Tuning a nanobody against a DUF7674 family protein

The nanobody covers a helical face of its target, a DUF7674 family protein from Burkholderiales, along with a neighbouring loop and short strand. All structures and binding effects described here are computed, not measured.

Target sequence: MMEEVHTIFLNNLTRIQAIHQAKVAAVQYWGDDIPLTVLFAELGRAIVSEFEKFSHEERAYVFDVVEQGMNSSDAVLSTAVATGLLEAISAKISKDPNLDRKLDSQLGTVSKKYLNDWSNWHTSK

Starting nanobody: QVQLVESGGGLAKPGGSLRLSCVATGTISSDSFMGWYRQAPGKDRELVAEIFDEDFIFYADSVKGRFTISRDDAKNAVYLQMSDLKSEDTAVYYCNILRIVITGDTWRLYNYWGQGTRVTVSS

The predicted pose of the binder on its target:
């Protein structure tokens, strides 16, 4: 597979304007370098914050891209999606049960399994 | 270490054109995002345009149809063609390169900024 898999994931996810704006904000906030997991956490928080504003099609697209990242054969990418993006989503929706239910219905199979295992509190980040 | 040198700023009249250039030291990989930001007096720095490749180009709404971003990887350069300039385009324009580096099982984005080039559009 190509060395571009992380860039393809990031580009696809940031086709959604609100998520692209979160990337831009993170780039300006974090100075000279940004760990991948930190960037992905900011994107996950943006997905939650903007979820209600997404169209039905945008919700489906966003969570399909997330699931593709989780299914990547590149372990660096799939780990960053899991530990950065999905954990940030889970932490943020834990404060809002209505949003939790809506987002749970959008998660793909691998994403759901990760978050269920993670909520066991025996999983380290 | 990557250093960015912007050029092409200056004074323009409304409706005029300028072309900004940014040249980087060293080779910039295809896994880099290149962009132009601007900061007007008293305002936050804002994204003007960003390019990864021909299929991934973003423009701020305020500049769509008037500005064109392009890159030339052979010259380690990114350009901003500015047309139909307006007074609200007055700002310091900054080149940005967000470089992706993968080291073993870690992945980082390195963020490089130029020192800026001033664009003044006055009636």
């Amino acid at each position: 597979m190509m060395e571009e898999v992380h860039t393809i994931f990031l580009n696809n996810l940031t086709r959604i304007q609100a998520i692209h704006q979160a990337k831009v904000a993170a780039v300006q906030y974090w100075g000279d370098d940004i760990p991948l997991t930190v960037l992905f956490a900011e994107l996950g928080r943006a997905i939650v914050s903007e979820f209600e504003k997404f169209s039905h099609e945008e919700r489906a697209y966003v969570f399909d891209v997330v699931e593709q990242g989780m299914n990547s054969s590149d372990a660096v990418l799939s780990t960053a999606v899991a530990t950065g993006l999905l954990e940030a989503i889970s932490a943020k929706i834990s404060k809002d049960p209505n949003l939790d239910r809506k987002l749970d219905s959008q998660l793909g199979t691998v994403s759901k399994k990760y978050l269920n295992d993670w909520s066991n509190w025996h999983t380290s980040k | 270490q990557v250093q960015l040198v912007e050029s092409g700023g200056g004074l323009a009249k409304p409706g005029g054109s300028l072309r900004l250039s940014c040249v980087a030291t060293g080779t910039i990989s295809s896994d880099s995002f290149m962009g132009w930001y601007r900061q007007a007096p008293g305002k936050d720095r804002e994204l003007v345009a960003e390019i990864f490749d021909e299929d991934f180009i973003f423009y701020a709404d305020s500049v769509k149809g008037r500005f064109t971003i392009s890159r030339d990887d052979a010259k380690n350069a990114v350009y901003l063609q500015m047309s139909d300039l307006k007074s609200e385009d007055t700002a310091v324009y900054y080149c940005n390169i967000l470089r992706i580096v993968i080291t073993g099982d870690t992945w980082r984005l390195y963020n490089y900024w130029g020192q800026g080039t001033r664009v003044t559009v006055s009636s």

Numbering runs sequentially along each chain, not by an antibody scheme. Each trial mutates the parent, meaning the best nanobody so far, in its binding loops, CDR1 to CDR3.

1. Are Ser30 to Lys, Arg108 to Tyr and Tyr110 to Lys together likely to hurt the interaction? Prediction: No, they should help greatly, and all three carry forward. In CDR3, the salt bridge to target Asp33 moves from position 108 to Lys110, while Tyr108 lies along target Asp33, Ile34 and Pro35. Position 30, in CDR1, makes no lasting contact before or after. Better coverage of the strand may explain the gain, though no mutation is tested alone.

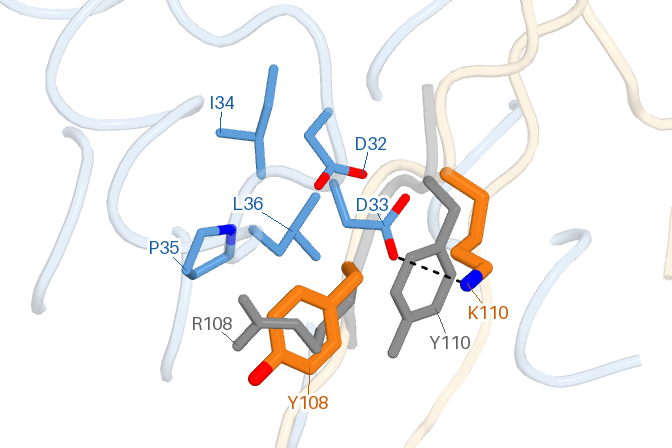
Arg108 to Tyr and Tyr110 to Lys beside target Asp33, Ile34 and Pro35, with old side chains gray, new ones orange and target residues blue. These views use one predicted model apiece and draw its polar contacts as dashes; the text follows the consensus of the predictions, so the two can differ.

2. Is the Glu50 to Ile variant an improvement over the parent? Prediction: No, it is a large step backward, with no reliable binding geometry. Glu50, in CDR2, hydrogen-bonds to target His20 and forms a salt bridge with target Lys23. Nonpolar isoleucine can do neither, which probably explains the loss.

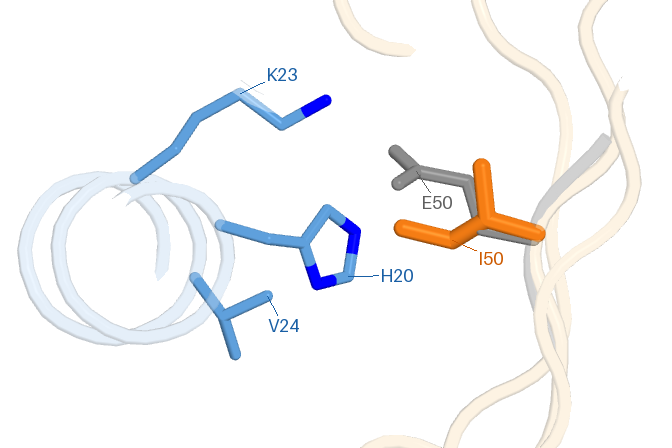
Glu50 to Ile, overlaid on the parent's pose, near target His20, Lys23 and Val24.

3. Does Phe58 to Leu make the nanobody stickier? Prediction: No, less sticky. This CDR2 ring rests against target Gln17 and His20, whereas leucine reaches only His20. Contacts with target Glu4 and His6 also fade elsewhere, so the cost may extend beyond the missing ring.

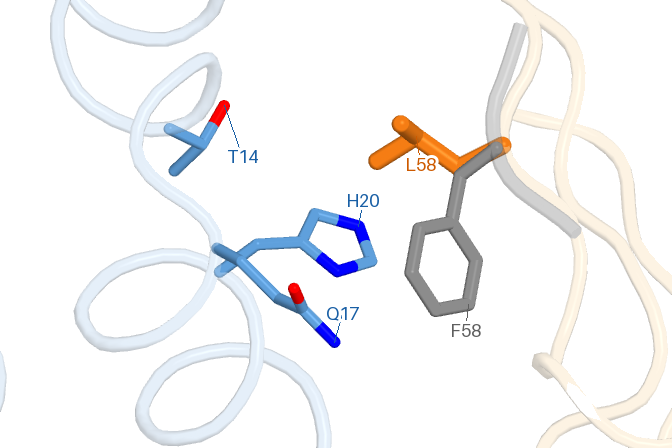
Phe58 to Leu beside target Thr14, Gln17 and His20.

4. Is Leu109 to Pro likely to hurt the interaction? Prediction: Yes, badly, and the nanobody finds no convincing placement. Leu109, in CDR3, pairs its backbone with target Ile34 and nestles against target Ile34 and Leu39. Proline lacks an amide hydrogen and constrains the chain, so it plausibly disrupts this pairing.

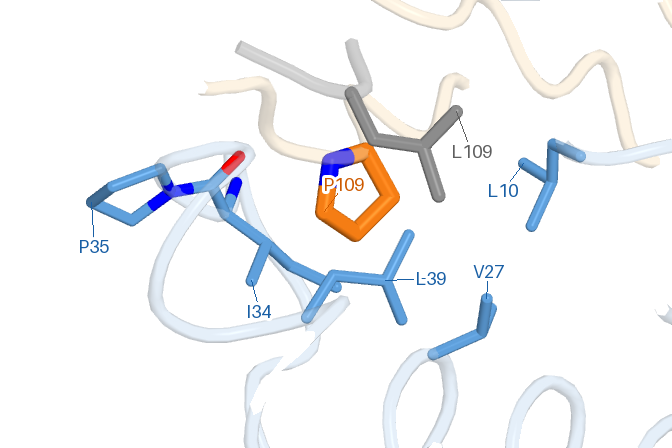
Leu109 to Pro, overlaid on the parent's pose, near target Ile34, Pro35 and Leu39.

5. Does combining Leu98 to Gln, Tyr108 to Phe and Leu109 to Tyr improve on the parent? Prediction: No, it is far worse, leaving the complex uncertain. In the parent's CDR3, Leu98 touches target Val27, while Tyr108 and Leu109 line the target strand. Tyrosine may be too bulky beside target Leu39, but this trial cannot separate the three effects.

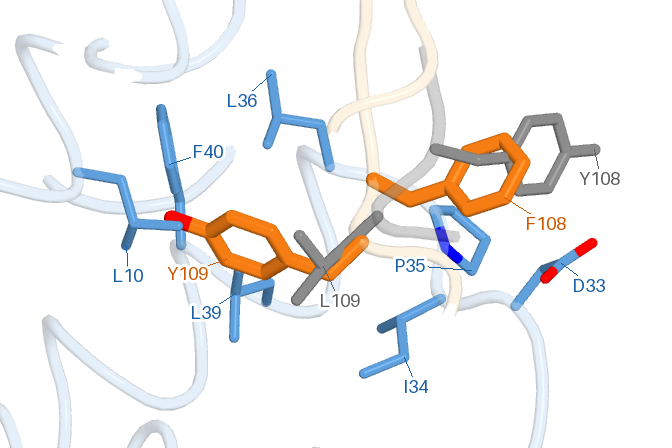
Leu109 to Tyr and Tyr108 to Phe, overlaid on the parent's pose, near target Ile34, Pro35 and Leu39.

6. Does Leu98 to Gln alone make the nanobody stickier? Prediction: Yes, stickier, and this becomes the parent. Position 98 trades nonpolar contact with target Val27 for a hydrogen bond to target Lys23, whose charged tip probably welcomes a polar partner. Nanobody Ile100 gains a backbone hydrogen bond to target Thr7, although framework contacts with target Gln28 disappear. The previous loss now points toward the changes at 108 and 109.

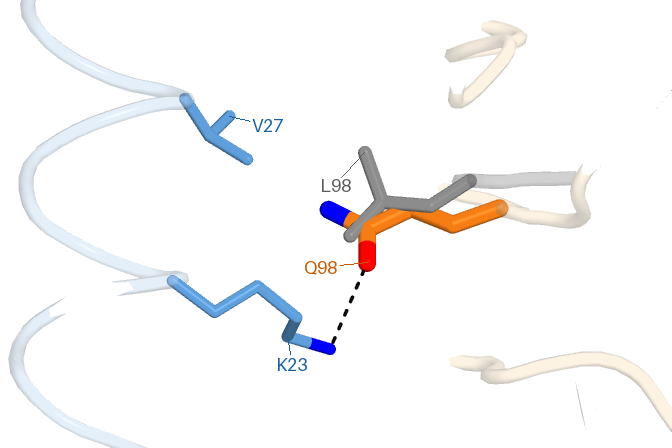
Leu98 to Gln beside target Lys23 and Val27.

7. Are Asp53 to Thr, Asp55 to Asn, Gln98 to Tyr and Asn111 to His likely to hurt binding? Prediction: Yes, severely, and no dependable arrangement emerges. The two CDR2 aspartates only graze the target around Arg15, whereas Gln98 bonds to target Lys23, and Asn111 to target Asp32 and Asp33. That makes the CDR3 mutations the likelier causes, though neither is isolated.

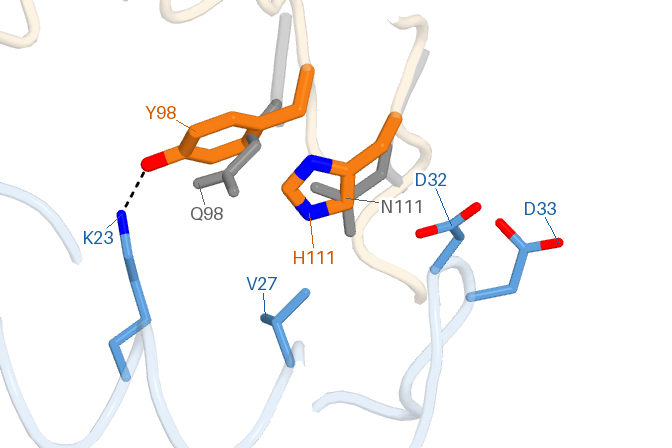
Asn111 to His and Gln98 to Tyr with target Lys23, Val27, Asp32 and Asp33.

8. Is the Gln98 to Phe variant an improvement? Prediction: No, it is a major setback, without a trustworthy bound structure. Phenylalanine cannot hydrogen-bond to target Lys23. Since nonpolar leucine is accommodated here in earlier designs, the ring's bulk probably matters too, which also fits the tyrosine result.

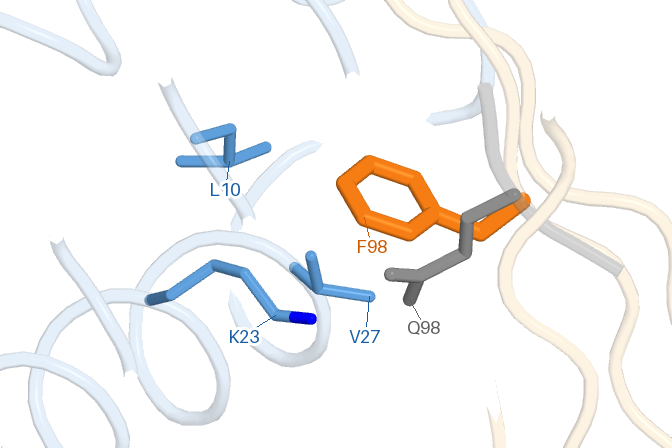
Gln98 to Phe with target Leu10, Lys23 and Val27.

9. Does Tyr108 to Val make the nanobody stickier? Prediction: No, about equally sticky, so Tyr108 stays. Valine covers the same target residues, Asp33, Ile34 and Pro35, suggesting that a ring is unnecessary. This tolerance makes Tyr109 the stronger suspect in trial 5.

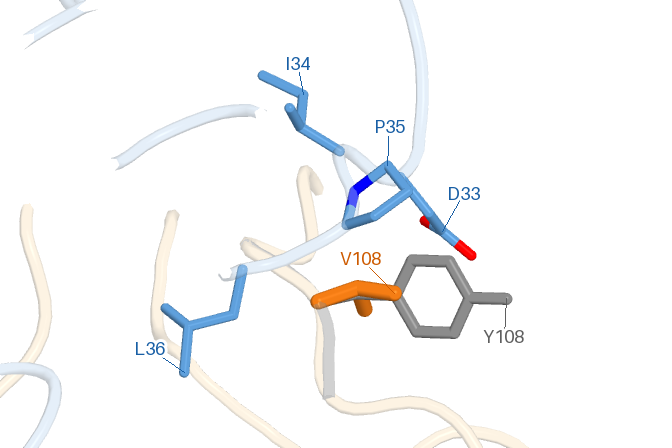
Tyr108 to Val beside target Asp33, Ile34 and Pro35.

10. Are Phe56 to Ser, Phe58 to Ala, Trp107 to Leu and Asn111 to Ser likely to hurt the interaction? Prediction: No, they should help, and all four join the parent. In CDR2, Ser56 replaces ring contacts at target Thr14, Arg15 and His20 with a hydrogen bond to target Asn11, while Ala58 still touches His20. In CDR3, Leu107 gives up target Glu3 but keeps target His6, Leu36 and Val76, including the backbone bond to Leu36. Ser111 pairs its backbone with target Asp32. Smaller side chains may seat the loops better, but the credit belongs to the group.

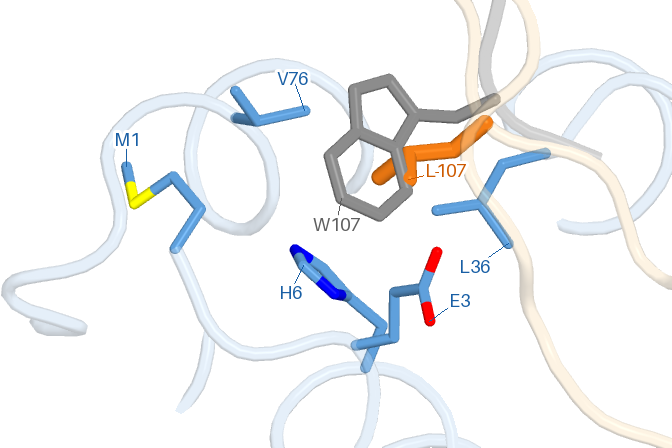
Trp107 to Leu beside target Glu3, His6, Leu36 and Val76.

11. Is a variant with Ser56 to Asn, Ala58 to Phe, Ile100 to Val and Asp105 to Gly an improvement? Prediction: No, it is on par, and the parent stays. Asn56 hydrogen-bonds to target Asn11, Thr14 and His20, and Phe58 extends to target Gln21 and Val24. In CDR3, Val100 loses target Leu10, while Gly105 just brushes target Val76. Gains and losses may cancel, but the richer CDR2 contacts bring no evident overall benefit.

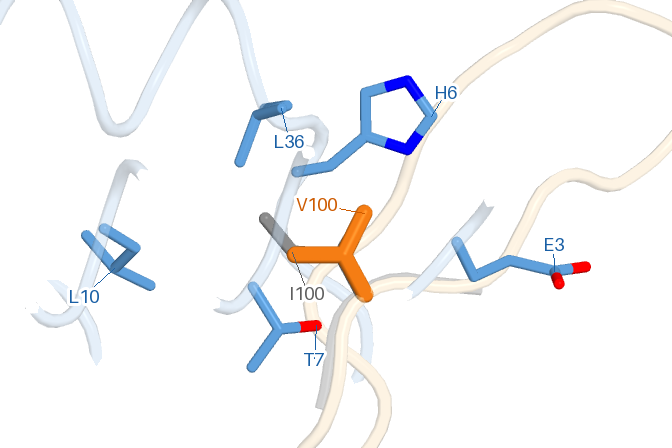
Ile100 to Val beside target His6, Thr7, Leu10 and Leu36.

12. Does Ile102 to Arg make the nanobody stickier? Prediction: No, about the same, so Ile102 remains. Its backbone hydrogen bond from CDR3 to target Glu3 gives way to a glancing contact. Despite the opposite charges, no salt bridge forms.

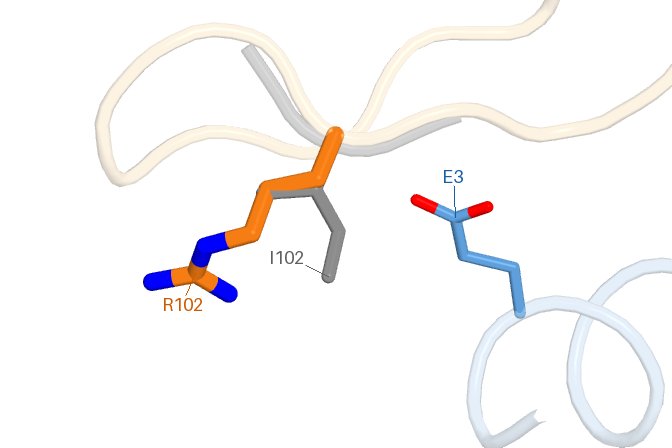
Ile102 to Arg beside target Glu3.

13. Are Asp31 to Asn, Phe52 to Leu and Ile102 to Leu likely to hurt binding? Prediction: Yes, greatly. In CDR1, Asn31 removes a negative charge near target Glu4 and gains a backbone hydrogen bond to target Asn11, but stops touching target Glu4 and Ile8. In CDR2, Leu52 keeps target Asn11 but loses Thr7 and Ile8. Leu102 lets go of target Glu3. Reduced coverage of this helix seems to outweigh any relief of charge repulsion.

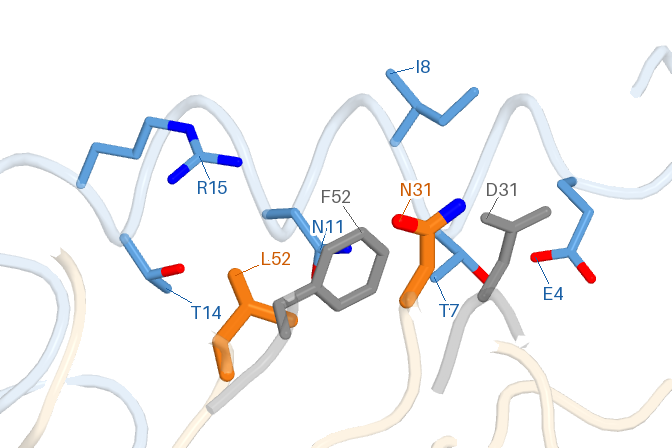
Asp31 to Asn and Phe52 to Leu beside target Glu4, Thr7, Ile8 and Asn11.

14. Is the Ser29 to Gln variant an improvement? Prediction: No, it is level with the parent and is not kept. Ser29, in CDR1, only skims target Glu4, and glutamine finds no stable partner, so little appears to be at stake.

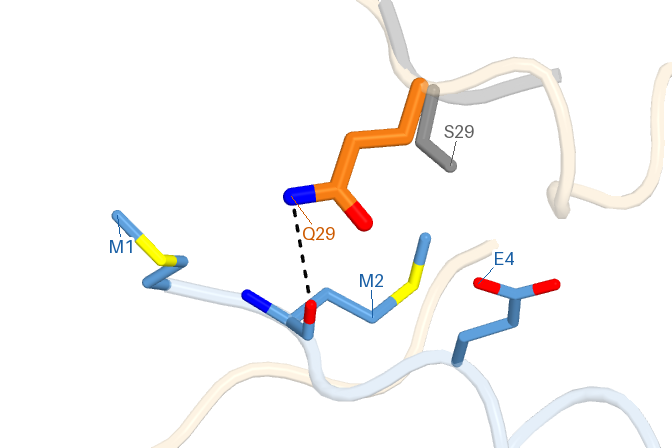
Ser29 to Gln with target Met1, Met2 and Glu4.

15. Do Gln98 to Leu, Arg99 to Pro, Leu107 to Arg and Ser111 to Asn make the nanobody stickier? Prediction: No, less sticky. Within CDR3, Leu98 swaps the bond to target Lys23 for contact with target Val27, and Pro99 loses a faint touch on target Thr7. Arg107 adds a hydrogen bond to target His6, and Asn111 one to the backbone of target Val27. Nanobody Ile100 loses its bond to target Thr7. Undoing trial 6 may contribute, although the other mutations could share responsibility.

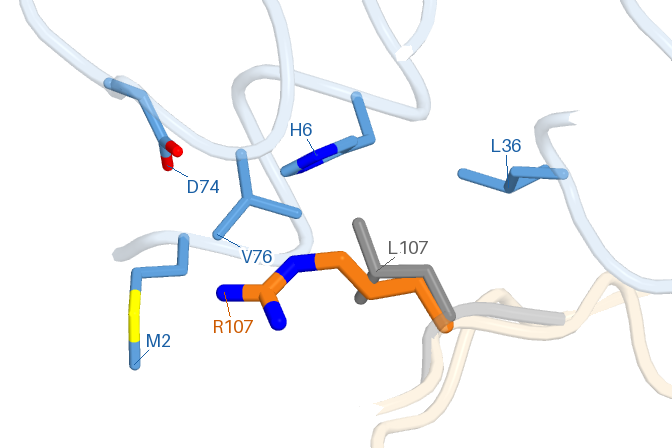
Leu107 to Arg beside target His6, Leu36 and Val76.

The best design is the one from trial 10, which also carries the mutations of trials 1 and 6. It has a confidently modelled interface and is predicted to bind far better than the start.

Final nanobody: QVQLVESGGGLAKPGGSLRLSCVATGTISKDSFMGWYRQAPGKDRELVAEIFDEDSIAYADSVKGRFTISRDDAKNAVYLQMSDLKSEDTAVYYCNIQRIVITGDTLYLKSYWGQGTRVTVSS

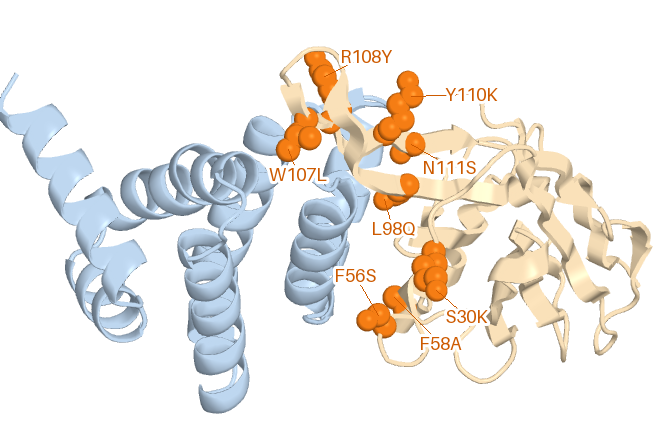
The whole final complex, with the target pale blue, the nanobody pale orange and side chains that differ from the start as orange spheres.

On the target's helices, the predictions favor polar partners for target Lys23: nanobody Gln98 and Glu50, the latter also bonding to target His20. They favor broad coverage from target Glu4 to Asn11, supplied by nanobody Asp31, aromatic Phe33 and Phe52, and aliphatic Ile100.

Along the target strand, they favor backbone pairing from nanobody positions 107, 109 and 111, with leucine at 109. Tyrosine or valine serves at 108, and Lys110 offers a positive charge to target Asp33. Smaller residues at 56, 58, 107 and 111 are favored as a set. The predictions argue against isoleucine at 50, aromatic rings at 98, proline and probably tyrosine at 109, leucine as a lone change at 58, and giving up helix contact to remove a like charge.